The target is a bacterial CHAD domain-containing protein.

Target sequence: MNNSKLPFVSFEPINKSFRAYLSMEEFILSDKDPELTIRKAVKIYENSIMEMRTFIKEIQSFRNNRKLLPALKIWQLGNAIFELQHNLNKLSLQLDGLYDHLVRDLGVKRKWLEKVIIFRRYLPDENAIPQSLNWGRCEKGTRRIAEKLRKGLPIE

Starting minibinder sequence: MNELNQRIVAWSASKLPKKKGDAFFQAALDADKGQATEAQRRLIFEVLRQFRPELKQLIKDFKEAQ

Every structure and binding outcome here is a computed prediction, with no experimental measurement behind it.

The variant p.Leu4Lys + p.Val9Ile + p.Phe62Asn is neither a better nor a poorer predicted binder than the starting design. Neither sequence can be placed reliably on the target, so there are no trustworthy contacts to compare for these mutations in the binder's first and third helices. The starting design remains the baseline.

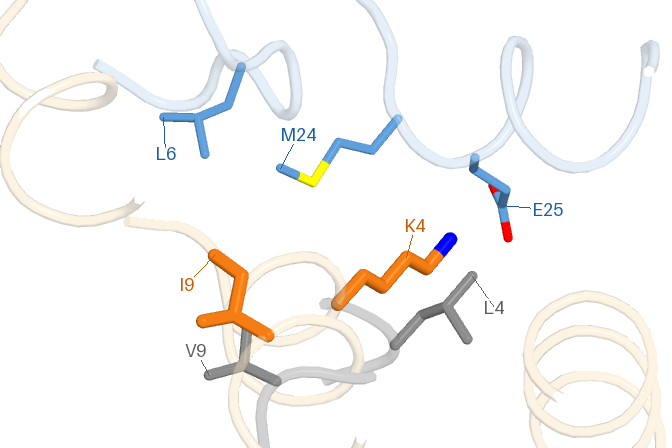
p.Val9Ile and p.Leu4Lys with target Leu6, Met24 and Glu25; close-ups show old side chains in gray, new ones in orange and target residues in blue. These views use one predicted model apiece and draw its polar contacts as dashes; the text counts only contacts that most of the models share.

Combining p.Leu48Phe + p.Lys56Glu + p.Ile59Glu is predicted to be harmful. The third helix gains an aromatic ring and trades a basic and a hydrophobic side chain for acidic ones. The binding mode is still uncertain, so contacts cannot explain the decline, and the mutations are dropped.

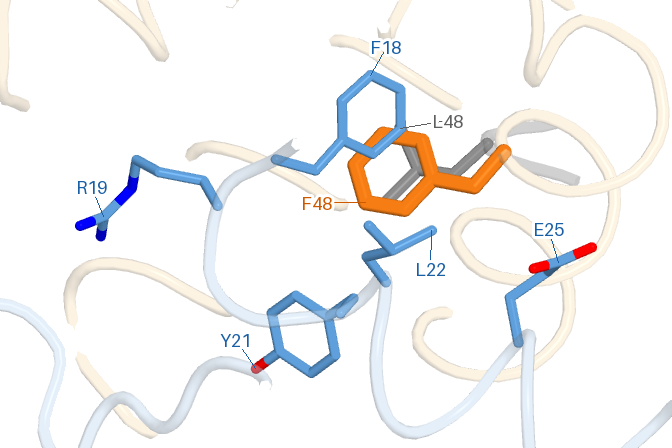
p.Leu48Phe with target Phe18, Arg19, Tyr21, Leu22 and Glu25, the old binder laid onto the new pose.

With p.Ile8Gln + p.Ile44Leu + p.Leu48Arg, the design is a poorer predicted binder. Hydrophobic residues give way to a polar one in the first helix and a charged one in the third, alongside a conservative swap at position 44. Again there is no dependable placement to interpret, and the baseline stands.

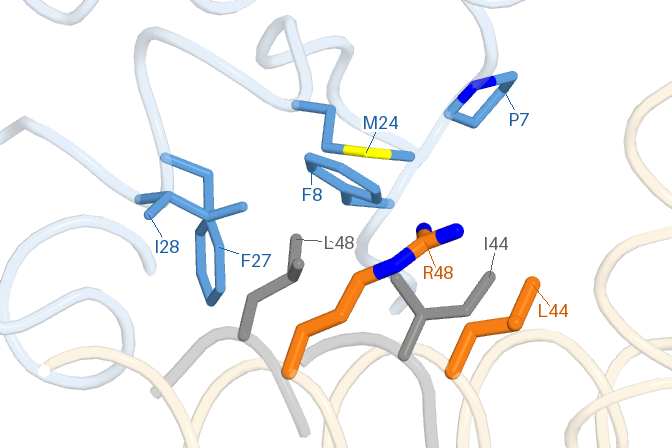
p.Leu48Arg and p.Ile44Leu with target Pro7, Phe8, Met24, Phe27 and Ile28.

The variant p.Glu38Gly + p.Arg41Ser + p.Phe45Met is a better predicted binder and becomes the baseline. A credible binding mode now appears, with binder Met45, in the third helix, resting against target Phe27 and Pro34. Gly38 and Ser41 make no consistent contact at this stage. Flexible methionine may fit this hydrophobic surface more easily than a rigid ring, or shedding long charged side chains may let the helix approach. The variant does not separate these possibilities.

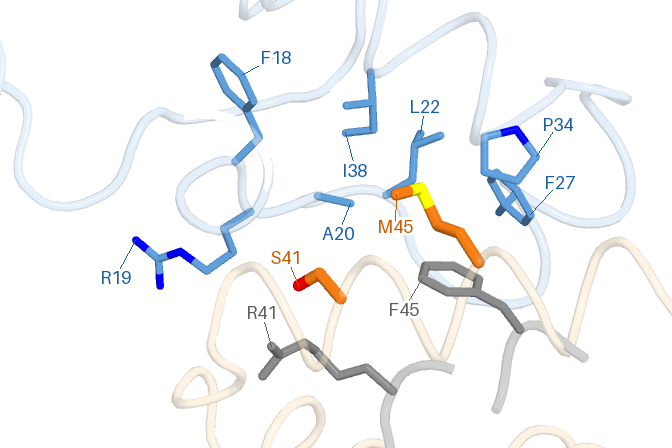
p.Phe45Met and p.Arg41Ser with target Phe18, Arg19, Ala20, Leu22, Phe27, Pro34 and Ile38.

On its own, p.Asn5Thr is predicted to be helpful and is carried forward. In the binder's first helix, Asn5 lies against target Met24, whereas Thr5 only grazes Met24 and Ser4. Threonine's methyl group may make a better neighbour for methionine than a polar amide does, but the lighter contact does not itself explain the gain.

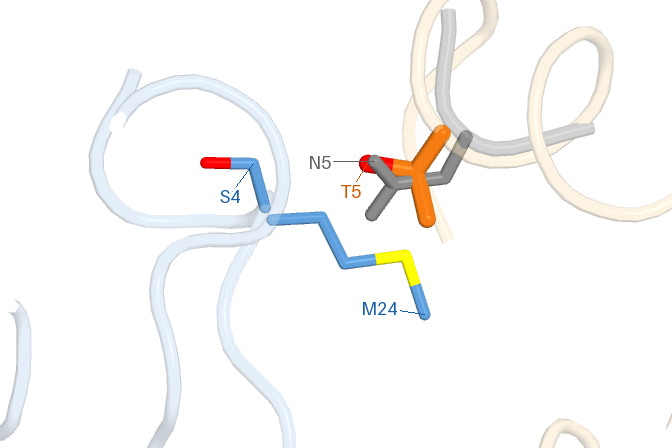
p.Asn5Thr with target Ser4 and Met24, the old binder laid onto the new pose.

The pair p.Glu46Asp + p.Leu48Met gives a poorer predicted binder and is not kept. Binder Met48 covers the same target residues as leucine does: Met24, Phe27 and Ile28. The shorter Asp46 gives up glutamate's faint contact with target Pro34, and binder Arg42 comes away from target Ile38. Even these conservative mutations seem to loosen the third helix's fit, though either could be responsible.

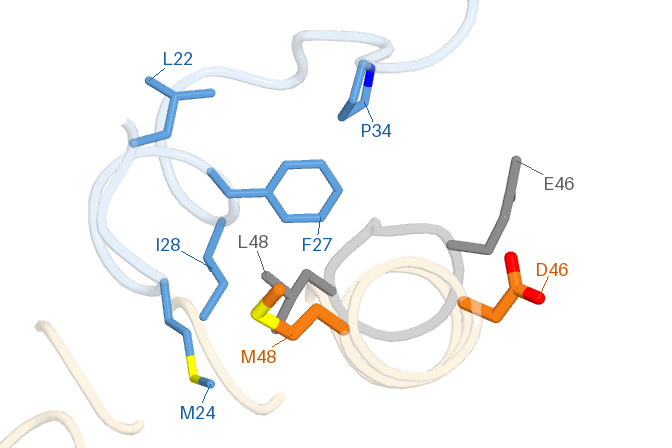
p.Leu48Met and p.Glu46Asp with target Leu22, Met24, Phe27, Ile28 and Pro34.

The combination p.Glu46Asp + p.Lys56Met is predicted to be harmful, leaving the baseline unchanged. Binder Lys56 lays its chain along target Ile28 and Leu29 and forms a salt bridge with Asp31. Methionine cannot make that bridge and only brushes the hydrophobic pair, while Asp46 again loses target Pro34.

Elsewhere, binder Arg49 gains contact with target Phe27, but binder Arg52 loses its hydrogen bond to that residue's backbone, and binder Arg42 and Met45 leave target Ile38. Both variants containing Asp46 lose the Arg42 contact, which casts suspicion on aspartate without isolating it.

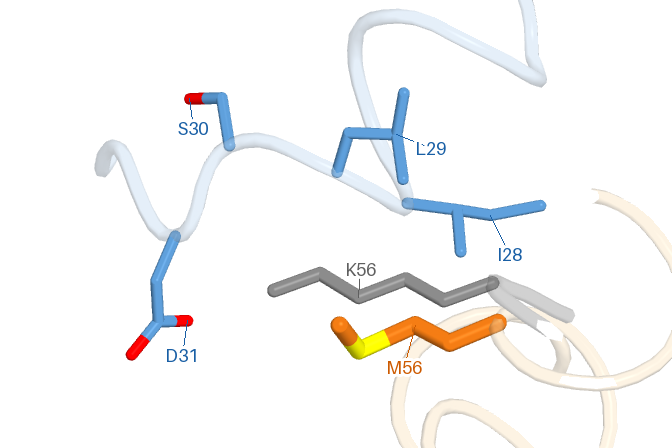
p.Lys56Met with target Ile28, Leu29, Ser30 and Asp31.

The single mutation p.Leu48Glu makes a far poorer predicted binder and is discarded. Binder Leu48 sits on the patch formed by target Met24, Phe27 and Ile28, and with glutamate there the complex no longer has a reliable arrangement. The likely reason is that a carboxylate would have to shed water against a greasy surface that offers no compensating charge.

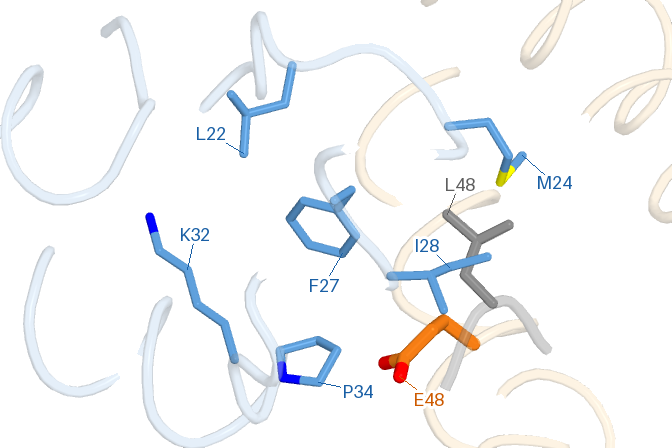
p.Leu48Glu with target Leu22, Met24, Phe27, Ile28, Lys32 and Pro34.

Introducing p.Arg42Leu is predicted to be helpful, and this variant becomes the baseline. In the binder's third helix, Arg42 forms a salt bridge with target Glu35 and leans on Ile38. Leucine keeps the Ile38 contact and gives up the bridge. A compact hydrophobic partner for Ile38 appears to be worth more here than the ion pair, perhaps because a long arginine is costly to hold in place.

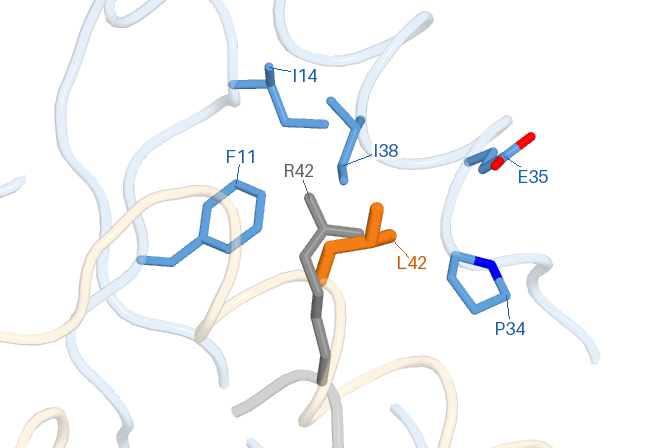
p.Arg42Leu with target Phe11, Ile14, Pro34, Glu35 and Ile38.

The variant p.Ala28His + p.Arg49Lys is a better predicted binder, and both mutations are retained. In the binder's second helix, His28 just reaches target Met24, where alanine has no regular contact. Lys49 preserves arginine's salt bridge with target Asp33 and its contact with Pro34, so either positive side chain can fill this role.

Binder Arg52 also gains a hydrogen bond to target Ser30. Against that, binder Val9 leaves target Met24, and binder Lys56 loses its salt bridge with target Asp31, which is evidently dispensable in this setting. The net gain cannot be assigned to either mutation.

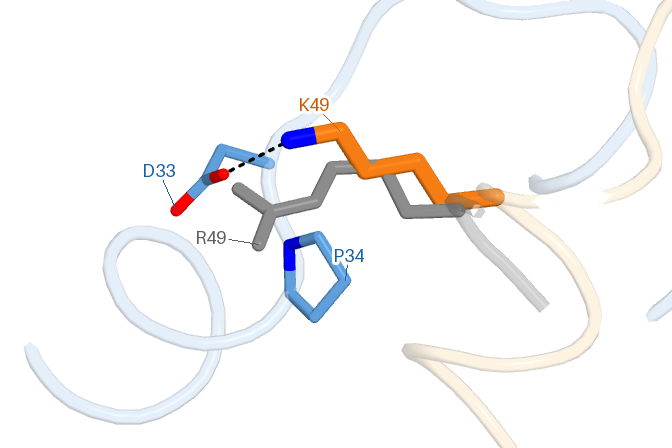
p.Arg49Lys with target Asp33 and Pro34.

Together, p.Phe25Arg + p.Ala39Glu + p.Leu48Phe are predicted to be helpful and form the new baseline. Binder position 25, in the second helix, has no lasting target contact before or after, while binder Glu39 picks up a glancing one with target Ile14. Phe48 takes over leucine's place on target Met24, Phe27 and Ile28.

The broad ring may cover that patch more fully, but it is not tested alone. The same mutation appears in an earlier, poorer predicted binder, with different companions and no settled binding mode, so a mutation should not be judged from one combination.

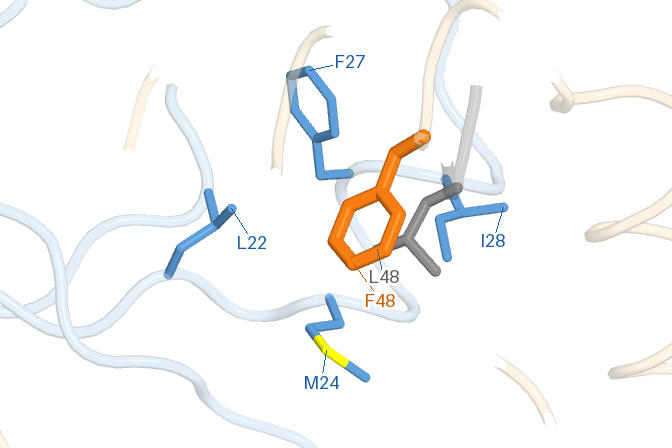
p.Leu48Phe with target Leu22, Met24, Phe27 and Ile28.

The mutation p.Arg52Tyr is predicted to be very harmful and is not adopted. From the third helix, binder Arg52 hydrogen-bonds to the backbone of target Phe27, Ile28, Ser30 and Lys32 while lying against Ile28, Ser30 and Asp31. Here a target helix ends and turns into a loop, probably exposing carbonyl oxygens that suit arginine's spread of hydrogen-bond donors.

Tyrosine retains only a light touch on target Ile28. Binder Lys49 moves in against target Phe27 and bonds to the Phe27 and Ser30 backbone, but abandons its salt bridge with Asp33. Binder Lys56 also loses target Ile28.

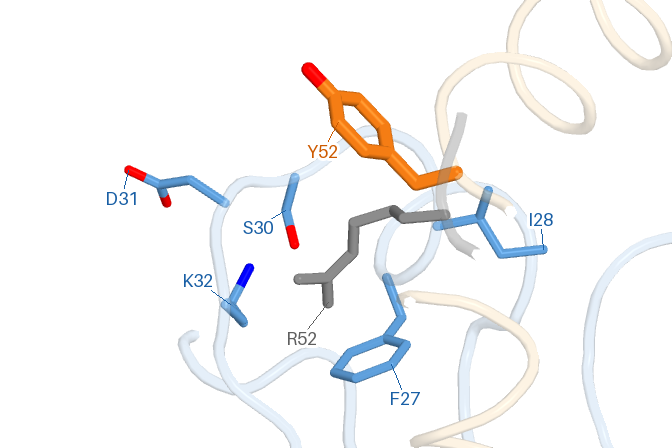
p.Arg52Tyr with target Phe27, Ile28, Ser30, Asp31 and Lys32.

With p.Lys63Ile, the design is a poorer predicted binder, so lysine stays. Near the end of the third helix, binder Lys63 forms a salt bridge with target Glu25, whereas isoleucine finds no stable partner. The binder shifts, bringing its Leu4 against target Glu25. Unlike the bridge at position 42, this ion pair seems to help hold the binder in place, and the replacement offers no hydrophobic contact in return.

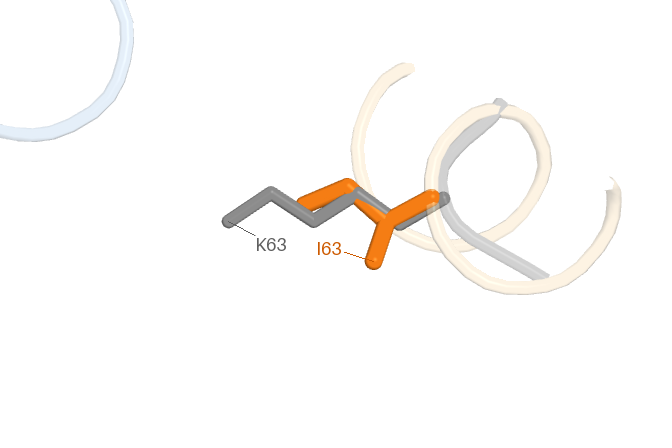
p.Lys63Ile with the old binder laid onto the new pose and no target residue close enough to be drawn.

The loop mutation p.Gln35Trp is predicted to be harmful and is set aside. Binder Gln35, between the second and third helices, makes a backbone hydrogen bond to Ser10 in a target strand. Trp35 has no persistent target contact. Since the lost bond involves the main chain, the side chain probably acts indirectly, by influencing how the loop sits.

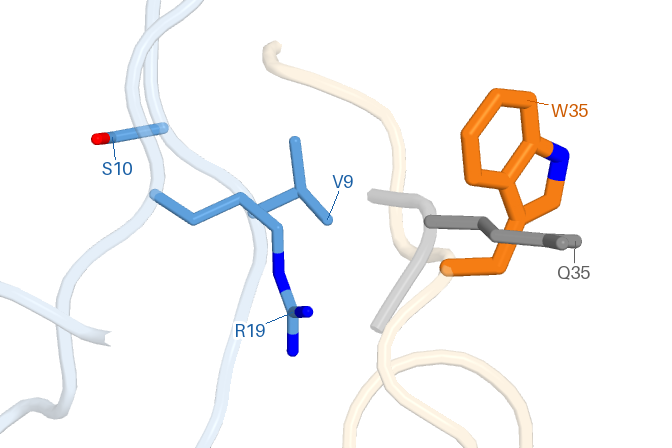
p.Gln35Trp with target Val9, Ser10 and Arg19.

The variant p.Ala31Leu + p.Gln35Tyr is a much poorer predicted binder, and the baseline holds. In the second helix, binder Ala31 nestles against target Val9 and makes a backbone hydrogen bond to Ser10. Leu31 loses both and meets target Lys5 and Leu6 instead, while Tyr35 loses glutamine's bond to Ser10. Leucine may be too large for this close approach to the strand, though its effect is not separated from tyrosine's.

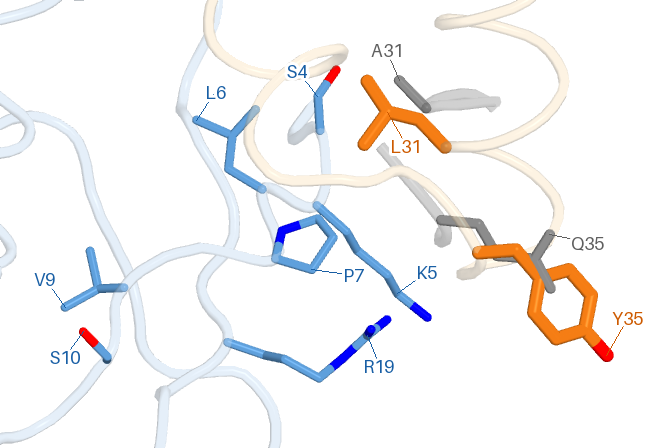
p.Ala31Leu and p.Gln35Tyr with target Ser4, Lys5, Leu6, Pro7, Val9, Ser10 and Arg19.

Combining p.Gln35Thr + p.Glu46Gln + p.Arg52Leu is predicted to be strongly harmful, and none is kept. Binder Thr35 loses the bond to target Ser10 and only skims Arg19, so bulk alone is unlikely to explain this position's sensitivity. Binder Gln46 stays on target Pro34 and removes a negative charge close to Glu35, but any benefit is hidden.

Binder Leu52 keeps contact with target Ile28 but cannot supply arginine's hydrogen bonds. Much as with Tyr52, binder Lys49 trades target Asp33 for Phe27 and the loop backbone, here at Ser30 and Lys32, and binder Lys56 leaves target Ile28. Binder Phe48 also loses target Phe27. The resemblance points to the loss of Arg52 as a likely major cause.

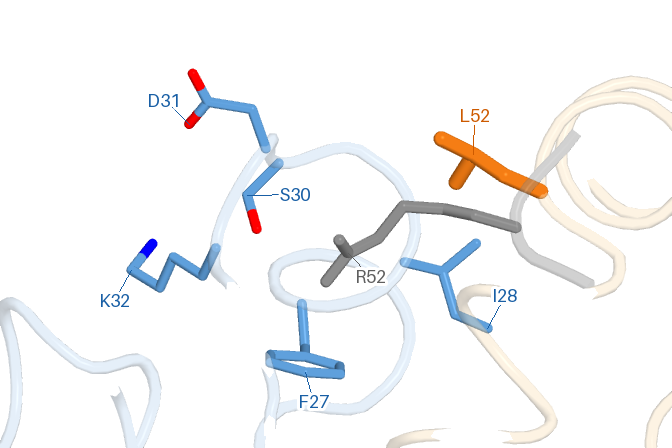
p.Arg52Leu with target Phe27, Ile28, Ser30, Asp31 and Lys32.

The best design overall is a far better predicted binder than the start, with a confidently modelled interface. It carries p.Asn5Thr + p.Phe25Arg + p.Ala28His + p.Glu38Gly + p.Ala39Glu + p.Arg41Ser + p.Arg42Leu + p.Phe45Met + p.Leu48Phe + p.Arg49Lys.

Final sequence: MNELTQRIVAWSASKLPKKKGDAFRQAHLDADKGQATGEQSLLIMEVFKQFRPELKQLIKDFKEAQ

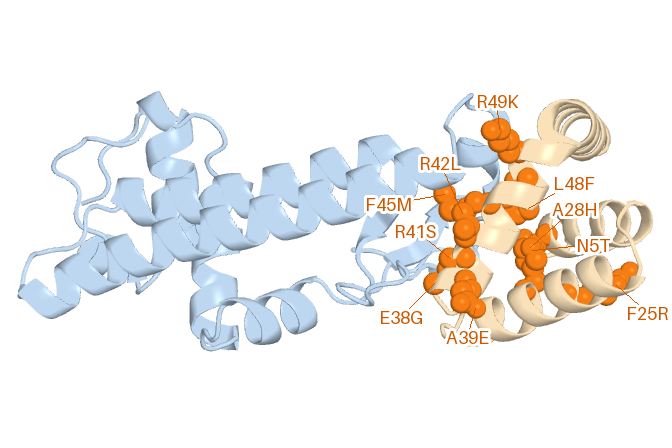
The whole final complex, with the target pale blue, the binder pale orange and side chains that differ from the start as orange spheres.

Against this target, the predictions favor a hydrophobic face on the binder's third helix. Leu42 meets target Pro34 and Ile38, Met45 lies among target Phe11, Leu22, Phe27, Pro34, Thr37 and Ile38, and phenylalanine or leucine at 48 covers target Met24, Phe27 and Ile28. Binder Leu55, Lys56 and Ile59 continue the contact along target Ile28, and Thr5 adds one with target Met24.

Around that face, they favor arginine at binder position 52 for the backbone from target Phe27 to Lys32, a positive side chain at 49 for target Asp33, and lysine at 63 for target Glu25. They also favor keeping small Ala31 and the Gly34, Gln35 and Ala36 loop, whose backbone bonds reach target Ser10 and Arg19. Binder Ser41 sits beside target Phe11 and bonds to the Glu12 backbone.

The predictions argue most clearly against a negative charge at binder position 48 and against replacing Arg52, followed by replacing Lys63 or Gln35. Enlarging Ala31 and shortening Glu46 also look unfavorable, though both are seen only alongside other mutations.